A binder for this site has to cover a helical surface where charged side chains lie among small or greasy ones, and also meet the polar backbone of a neighboring strand. The target is an HPF/RaiA family ribosome-associated protein from Geothrix, possibly just one domain of it, and the binder is a nanobody. Every structure and binding outcome here comes from computation, with nothing measured.

Target sequence: MRIEVRSSGFTTSEALRAHLERRLGSAIARRADGILRLVVRMRDENGPRGGLDKRCRIEFELRGGPRQVVEAVAGDFYAAVDAASRRLGRAVDRALDRPLG

Starting nanobody, numbered sequentially along the chain: QVQLQESGGGLVQAGGSLRLSCVASGRTSSDYVAVWFRQAPGKERKFVAAINDGGTEYAESVKGRFTISRDNAKNTVHLQMNSLKPEDTAVYYCHSISIREFHSYWGKGTQVTVSS

At the start, the nanobody's CDR3 runs along target M1 and I3 and reaches E14, E21 and L24. CDR1 and CDR2 cover the stretch from target E21 to R30, while framework F37, F47 and W106 rest against target A29, R30, A32 and D33. Each step mutates the baseline, meaning the best design so far. All mutations are in the nanobody.

S98->T, in CDR3, likely disfavors complex formation. Serine only grazes target I3 and E21, and threonine does the same, so the contacts offer no explanation. A branched side chain may suit the loop's shape less well, but that is a guess.

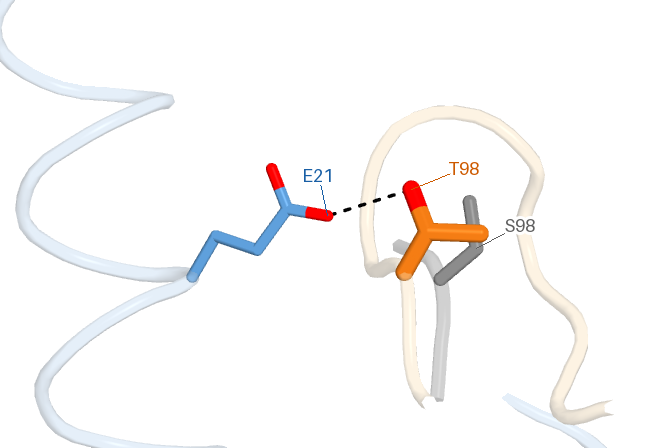
S98->T near target E21, with the old side chain in gray, the new one in orange and target residues in blue. The close-ups each come from a single predicted structure, whose polar contacts are dashed; the text counts only contacts that most of the models share.

The I97->V/S98->T variant is predicted to bind more weakly than the baseline. The shorter CDR3 valine touches target G25 instead of I28, and framework F37 loses target R30. T98 now hydrogen-bonds to target E21 and binder V33 reaches target R22, apparently without making up the difference. Since S98->T is unfavorable alone, the valine's share is unclear.

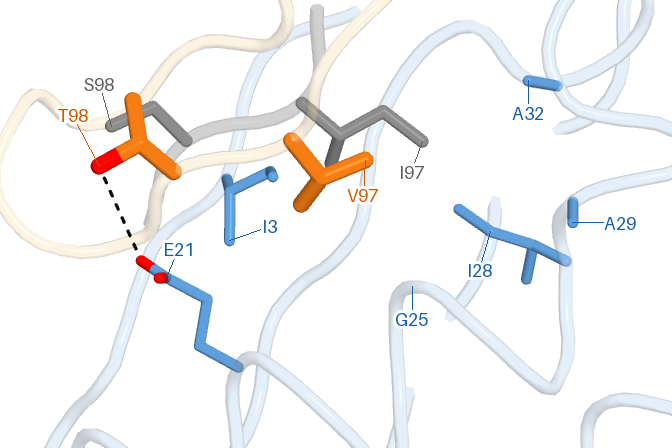
I97->V/S98->T with target I3, E21, G25, I28, A29 and A32.

With G54->N/E57->S in CDR2, predicted binding stays put. N54 packs against target R22, which glycine hardly reached, while S57 gives up the glutamate's salt bridge and packing with target R30. Either the changes cancel or that salt bridge is worth little, as is common for ion pairs near solvent.

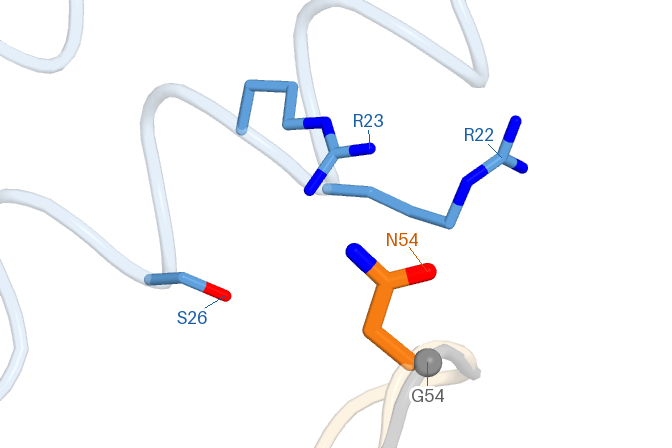
G54->N beside target R22, R23 and S26.

Checked in silico, H95->R looks like a downgrade. Histidine at the base of CDR3 only brushes target M1 and A32, whereas arginine packs on A32 and hydrogen-bonds to its backbone. However, binder I97 loses target I28, F102 loses its backbone hydrogen bond to target I3, and F37 shifts from target R30 to D33. The long, charged side chain seems to make its contacts at its neighbors' expense.

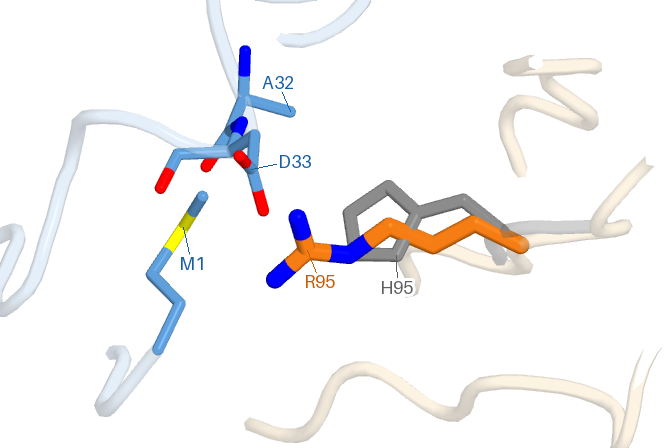
H95->R with target M1, A32 and D33.

Y58->L, scored against the target, gives essentially no change in predicted affinity, and the baseline stands. This CDR2 tyrosine hydrogen-bonds to target R30 through its own backbone, while leucine is left with only a glancing contact. Neither the ring nor that bond appears essential.

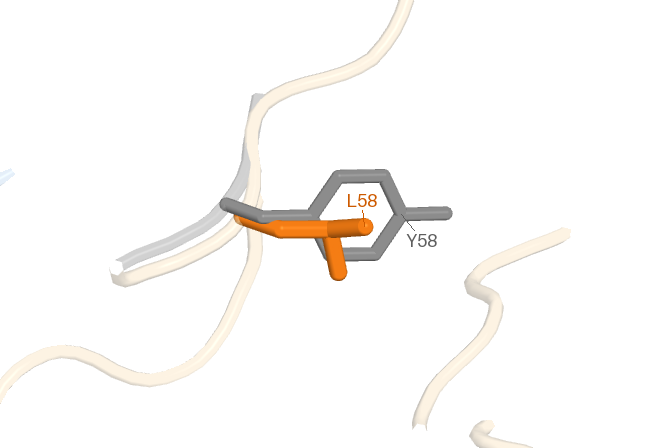
Y58->L, with no target residue close enough to be drawn.

S104->N likely leaves complex formation unaffected. In CDR3, asparagine keeps a hydrogen bond to the backbone of target M1 but loses serine's packing and backbone-to-backbone pairing there. Binder F102 also loses its bond to target I3, and F37 moves from target R30 to D33. A compact polar residue that still holds M1 may be enough.

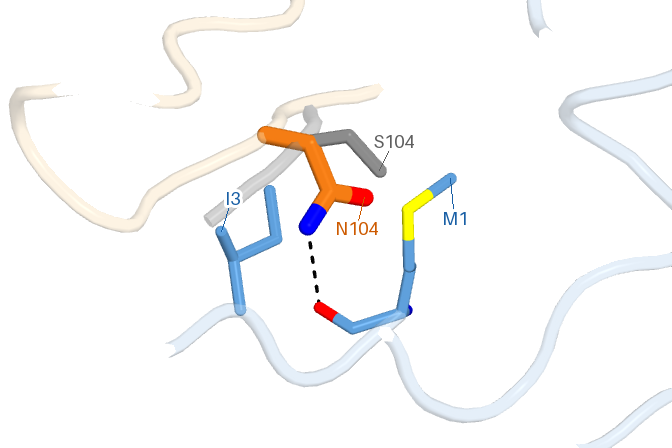
S104->N beside target M1 and I3.

The D31->N/H95->L variant is expected to bind more strongly, and it becomes the baseline. D31 in CDR1 has no lasting target contact, while N31 lightly touches target A18 and E21. L95 only skims target A32; binder F37 gains target D33, and I97 loses I28. Removing a negative charge near E21 could help, as could a nonpolar residue near A32, but the effects cannot be separated.

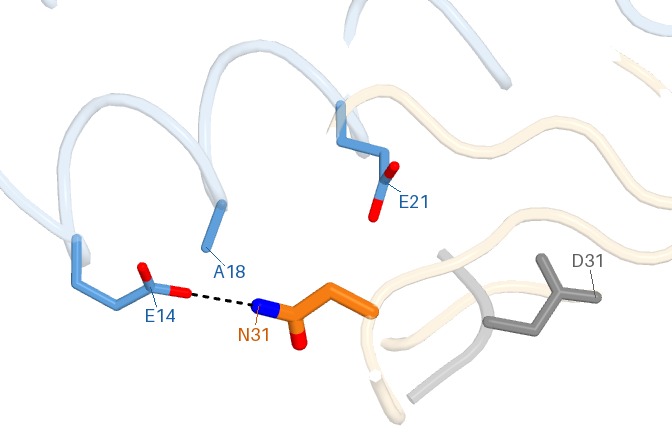
D31->N near target E14, A18 and E21, with the old binder laid onto the new pose.

With N52->Y/S98->T, predicted binding goes down. In the baseline, N52 of CDR2 hydrogen-bonds to target S26 and the backbone of R22, and tyrosine replaces this with packing on S26. T98 has no steady contact, and binder I99 loses target L20 and its backbone bond to E21. The lost polar contacts are a plausible cost, though S98->T is already a suspect.

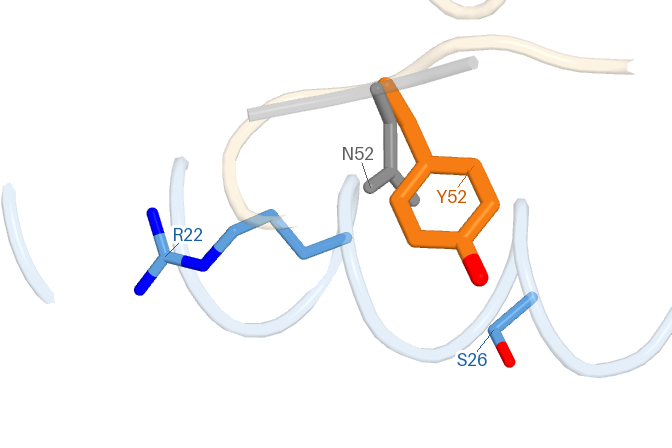
N52->Y facing target R22 and S26.

In silico, V33->K/G54->V looks like a large downgrade. V33 in CDR1 sits on target G25, where the absence of a side chain lets a small hydrophobic group approach the helix closely. Lysine leaves that spot for target E21, packing there without a salt bridge. V54 gains packing on target R22, but binder N52 loses its bond to that residue's backbone. Either mutation could be spoiling the fit.

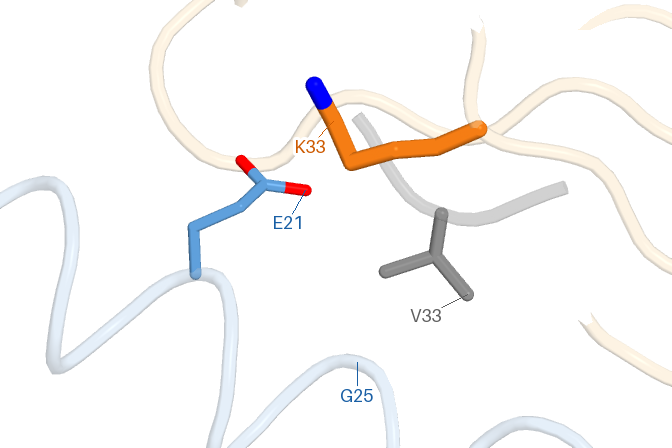
V33->K with target E21 and G25.

F102->G scores as a gain in predicted affinity and is carried forward. Glycine gives up the ring's packing on target I3 but keeps the backbone pairing with it. Binder N31 now hydrogen-bonds to target E21 and R100 packs on that residue, while I99 loses target L20 and its own backbone bond to E21. Removing the ring may let CDR3 settle differently, to the benefit of its neighbors.

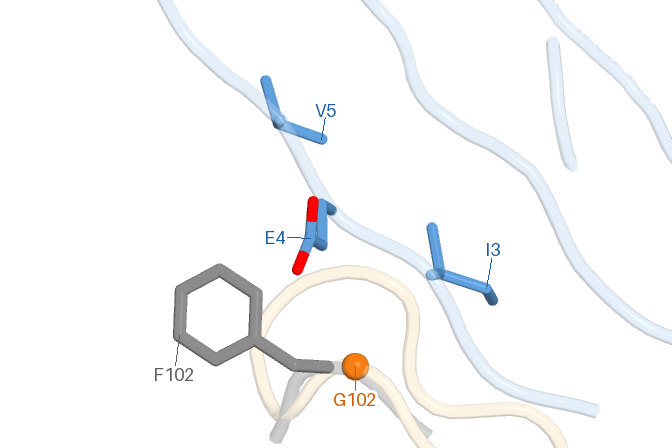
F102->G alongside target I3, E4 and V5.

R100->D/G102->L likely disfavors complex formation. R100 in CDR3 forms salt bridges with target E14 and E21, although it lies close to the like charge of R17. Aspartate pairs with R17 instead, and L102 keeps the backbone bond to target I3. Binder I99 trades target L24 for V5, R17 and L20, and N31 loses its bond to E21. This patch may prefer a positive partner, though the leucine could also contribute.

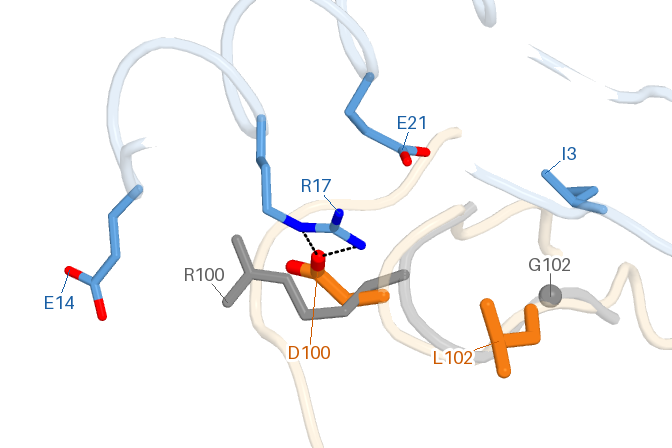
R100->D/G102->L with target I3, E14, R17 and E21.

The N52->Q/G102->E variant is predicted to bind on par with the baseline, which stays in place. Glutamine preserves the hydrogen bonds to target R22 and S26, suggesting that an amide of either length serves. E102 swaps the backbone pairing with target I3 for packing on I3 and E4 and a bond to the backbone of V5. That may offset binder V33 losing target G25 and S104 losing its backbone pairing with M1.

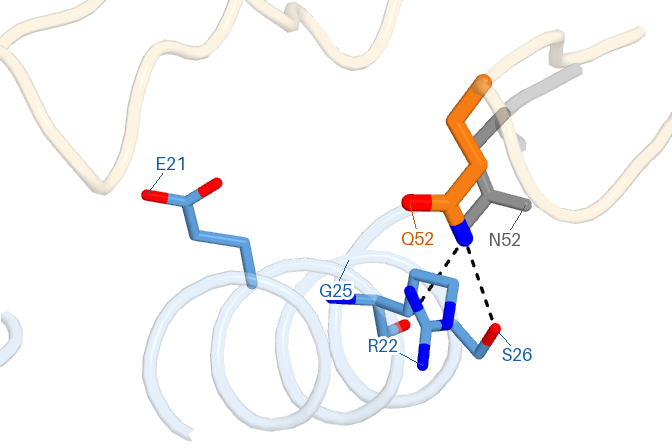
N52->Q with target E21, R22, G25 and S26.

With E57->Y/G102->N, predicted binding goes down sharply. Y57 exchanges the salt bridge and packing with target R30 for a hydrogen bond to S26. N102 retains the backbone bond to target I3 and adds packing. These contacts hardly explain so large a drop, since the same salt bridge went at no net cost in the E57->S pair. Bulk at 57 or the loss of glycine's flexibility might be responsible.

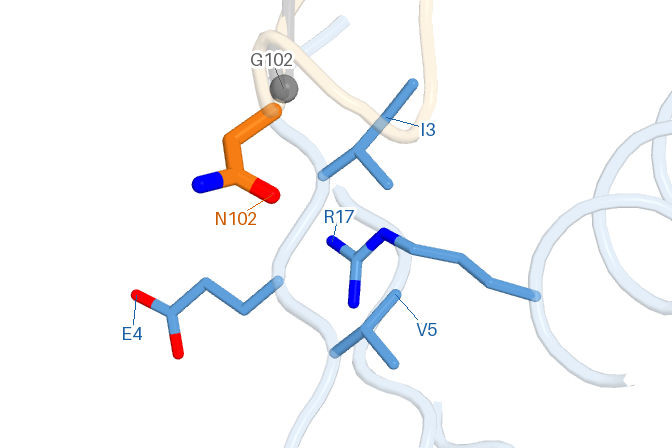
G102->N near target I3, E4, V5 and R17.

Checked computationally, R100->K/S104->I looks like a major downgrade. Lysine keeps the charge but loses the salt bridges to target E14 and E21, holding E21 only through its own backbone. I104 packs on target M1 and A32 in place of serine's hydrogen bonds, and binder G102 comes unpaired from target I3. New contacts from binder N31 to target A18 and from I97 to A32 seem small compensation for loosening CDR3 at both the helix and the strand.

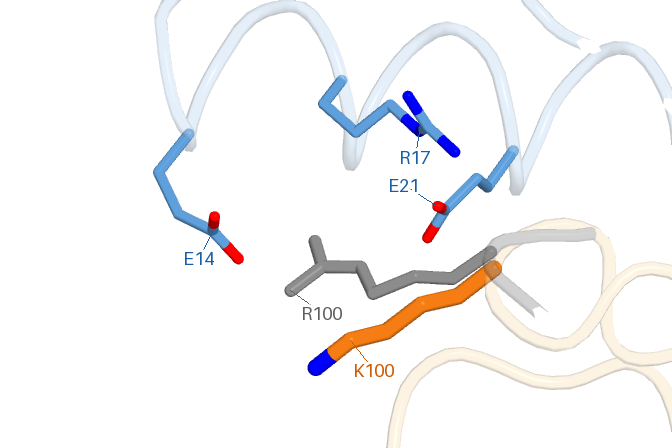
R100->K with target E14, R17 and E21.

Y58->F/S104->Q comes out as a loss in predicted affinity. F58 keeps the backbone bond to target R30, whereas Q104 merely packs on target M1, with serine's hydrogen bonds gone. As position 58 has already tolerated leucine, glutamine is the likelier cause. Unlike the shorter asparagine, it makes no bond to the M1 backbone.

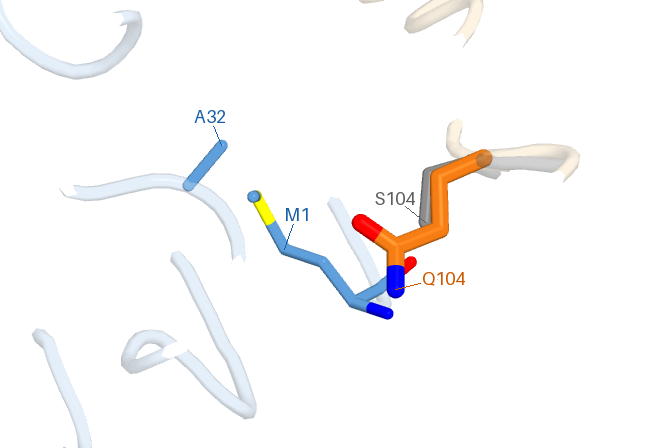
S104->Q beside target M1 and A32.

Y32->D/E57->Q likely favors complex formation, and this pair joins the baseline. Y32 in CDR1 packed on target E21 at the start but has no stable contact by now, and neither does aspartate. Q57 leaves target R30 and hydrogen-bonds to the backbone of S26, plausibly through the amide NH that glutamate lacks. Binder I97 also gains packing on target M1. The new bond may help, but an indirect effect of D32 is possible too.

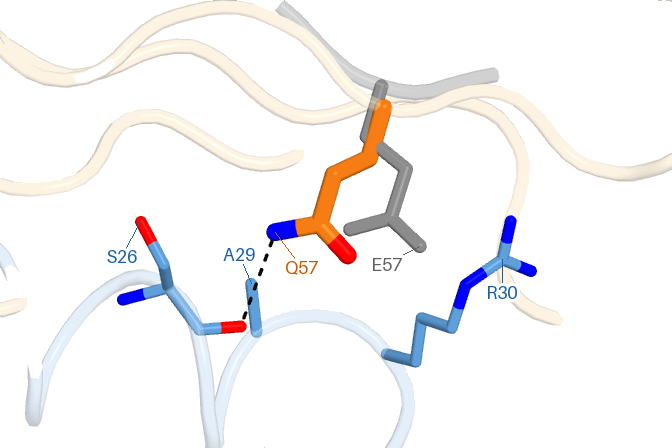
E57->Q with target S26, A29 and R30.

The G54->W/I99->V variant is expected to bind more weakly than the baseline. Tryptophan spreads over target H19, R22 and R23, and binder N31 gains a bond to R22, but D53 loses its packing there and I97 loses target M1. V99 touches the same target I3, E21 and L24 as isoleucine. The ring may displace useful contacts, or the smaller valine may fill its hydrophobic spot less well.

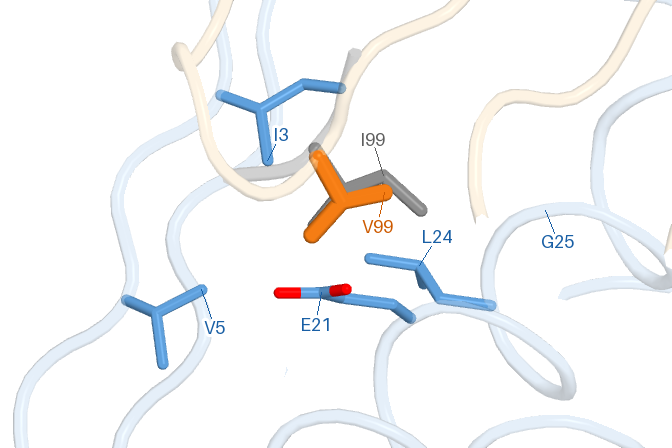
I99->V among target I3, V5, E21, L24 and G25.

With S104->L, predicted binding drops. Leucine packs on target M1 and A32 but forms no hydrogen bond to M1, and binder I97 loses M1 while I99 gains target G25. This single mutation is the cleanest evidence that extra hydrophobic contact here does not replace a polar hold on the target backbone.

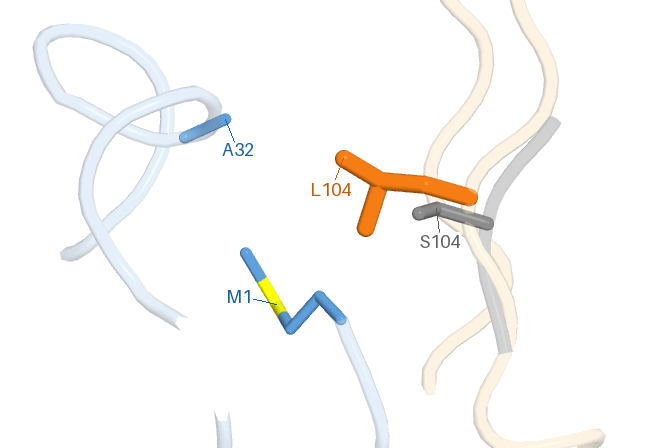
S104->L next to target M1 and A32.

In silico, V33->Y/A59->F looks like a downgrade. Tyrosine extends from target G25 onto S26 and A29, while CDR2 position 59 stays at the fringe of target R30 with either side chain. Binder Q57 gains a bond to S26, but N52 loses its bonds to target R22 and S26, and N31 stops packing on E21. The ring at 33 probably crowds the spot that N52 uses, though F59 is not tested alone.

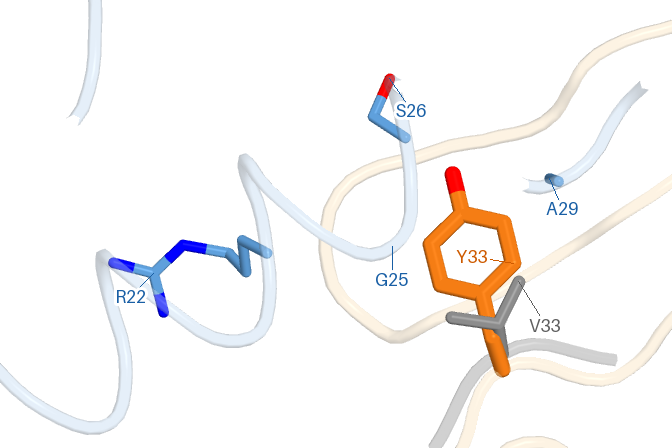
V33->Y against target R22, G25, S26 and A29.

The best design overall carries D31->N/Y32->D/E57->Q/H95->L/F102->G. It is predicted to bind far better than the starting nanobody, with a confidently modelled interface.

Final sequence: QVQLQESGGGLVQAGGSLRLSCVASGRTSSNDVAVWFRQAPGKERKFVAAINDGGTQYAESVKGRFTISRDNAKNTVHLQMNSLKPEDTAVYYCLSISIREGHSYWGKGTQVTVSS

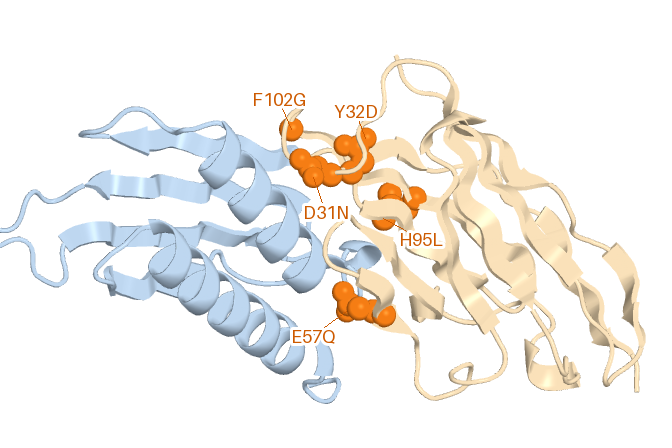
The whole final complex, with the target in pale blue, the binder in pale orange and side chains that differ from the start as orange spheres.

For this target, the predictions favor a CDR3 that hydrogen-bonds to the backbone around target M1 and I3. That means a compact polar residue at binder 104, serine or asparagine, and glycine over phenylalanine at 102. The best design keeps isoleucines at 97 and 99 to cover target M1, I3, L24 and I28, with arginine at 100 bridging E14 and E21.

Along the helix, the favored arrangement is a small hydrophobic residue at binder 33 over target G25, with neutral amides at 31, 52 and 57 bonding to target E21, R22 and S26. Framework F37, F47 and W106 cover the region from target A29 to D33 and are never varied. Binder 58 has some latitude, and a salt bridge to target R30 appears dispensable.

The predictions argue against arginine at 95, threonine at 98 and leucine at 104, each unfavorable alone. With less certainty, because they come in pairs, they also disfavor large residues at 33, aromatic rings at 52, 54 and 57, isoleucine or glutamine at 104, and replacing R100. Added contact is a poor guide here when it costs the hydrogen bonds already in place.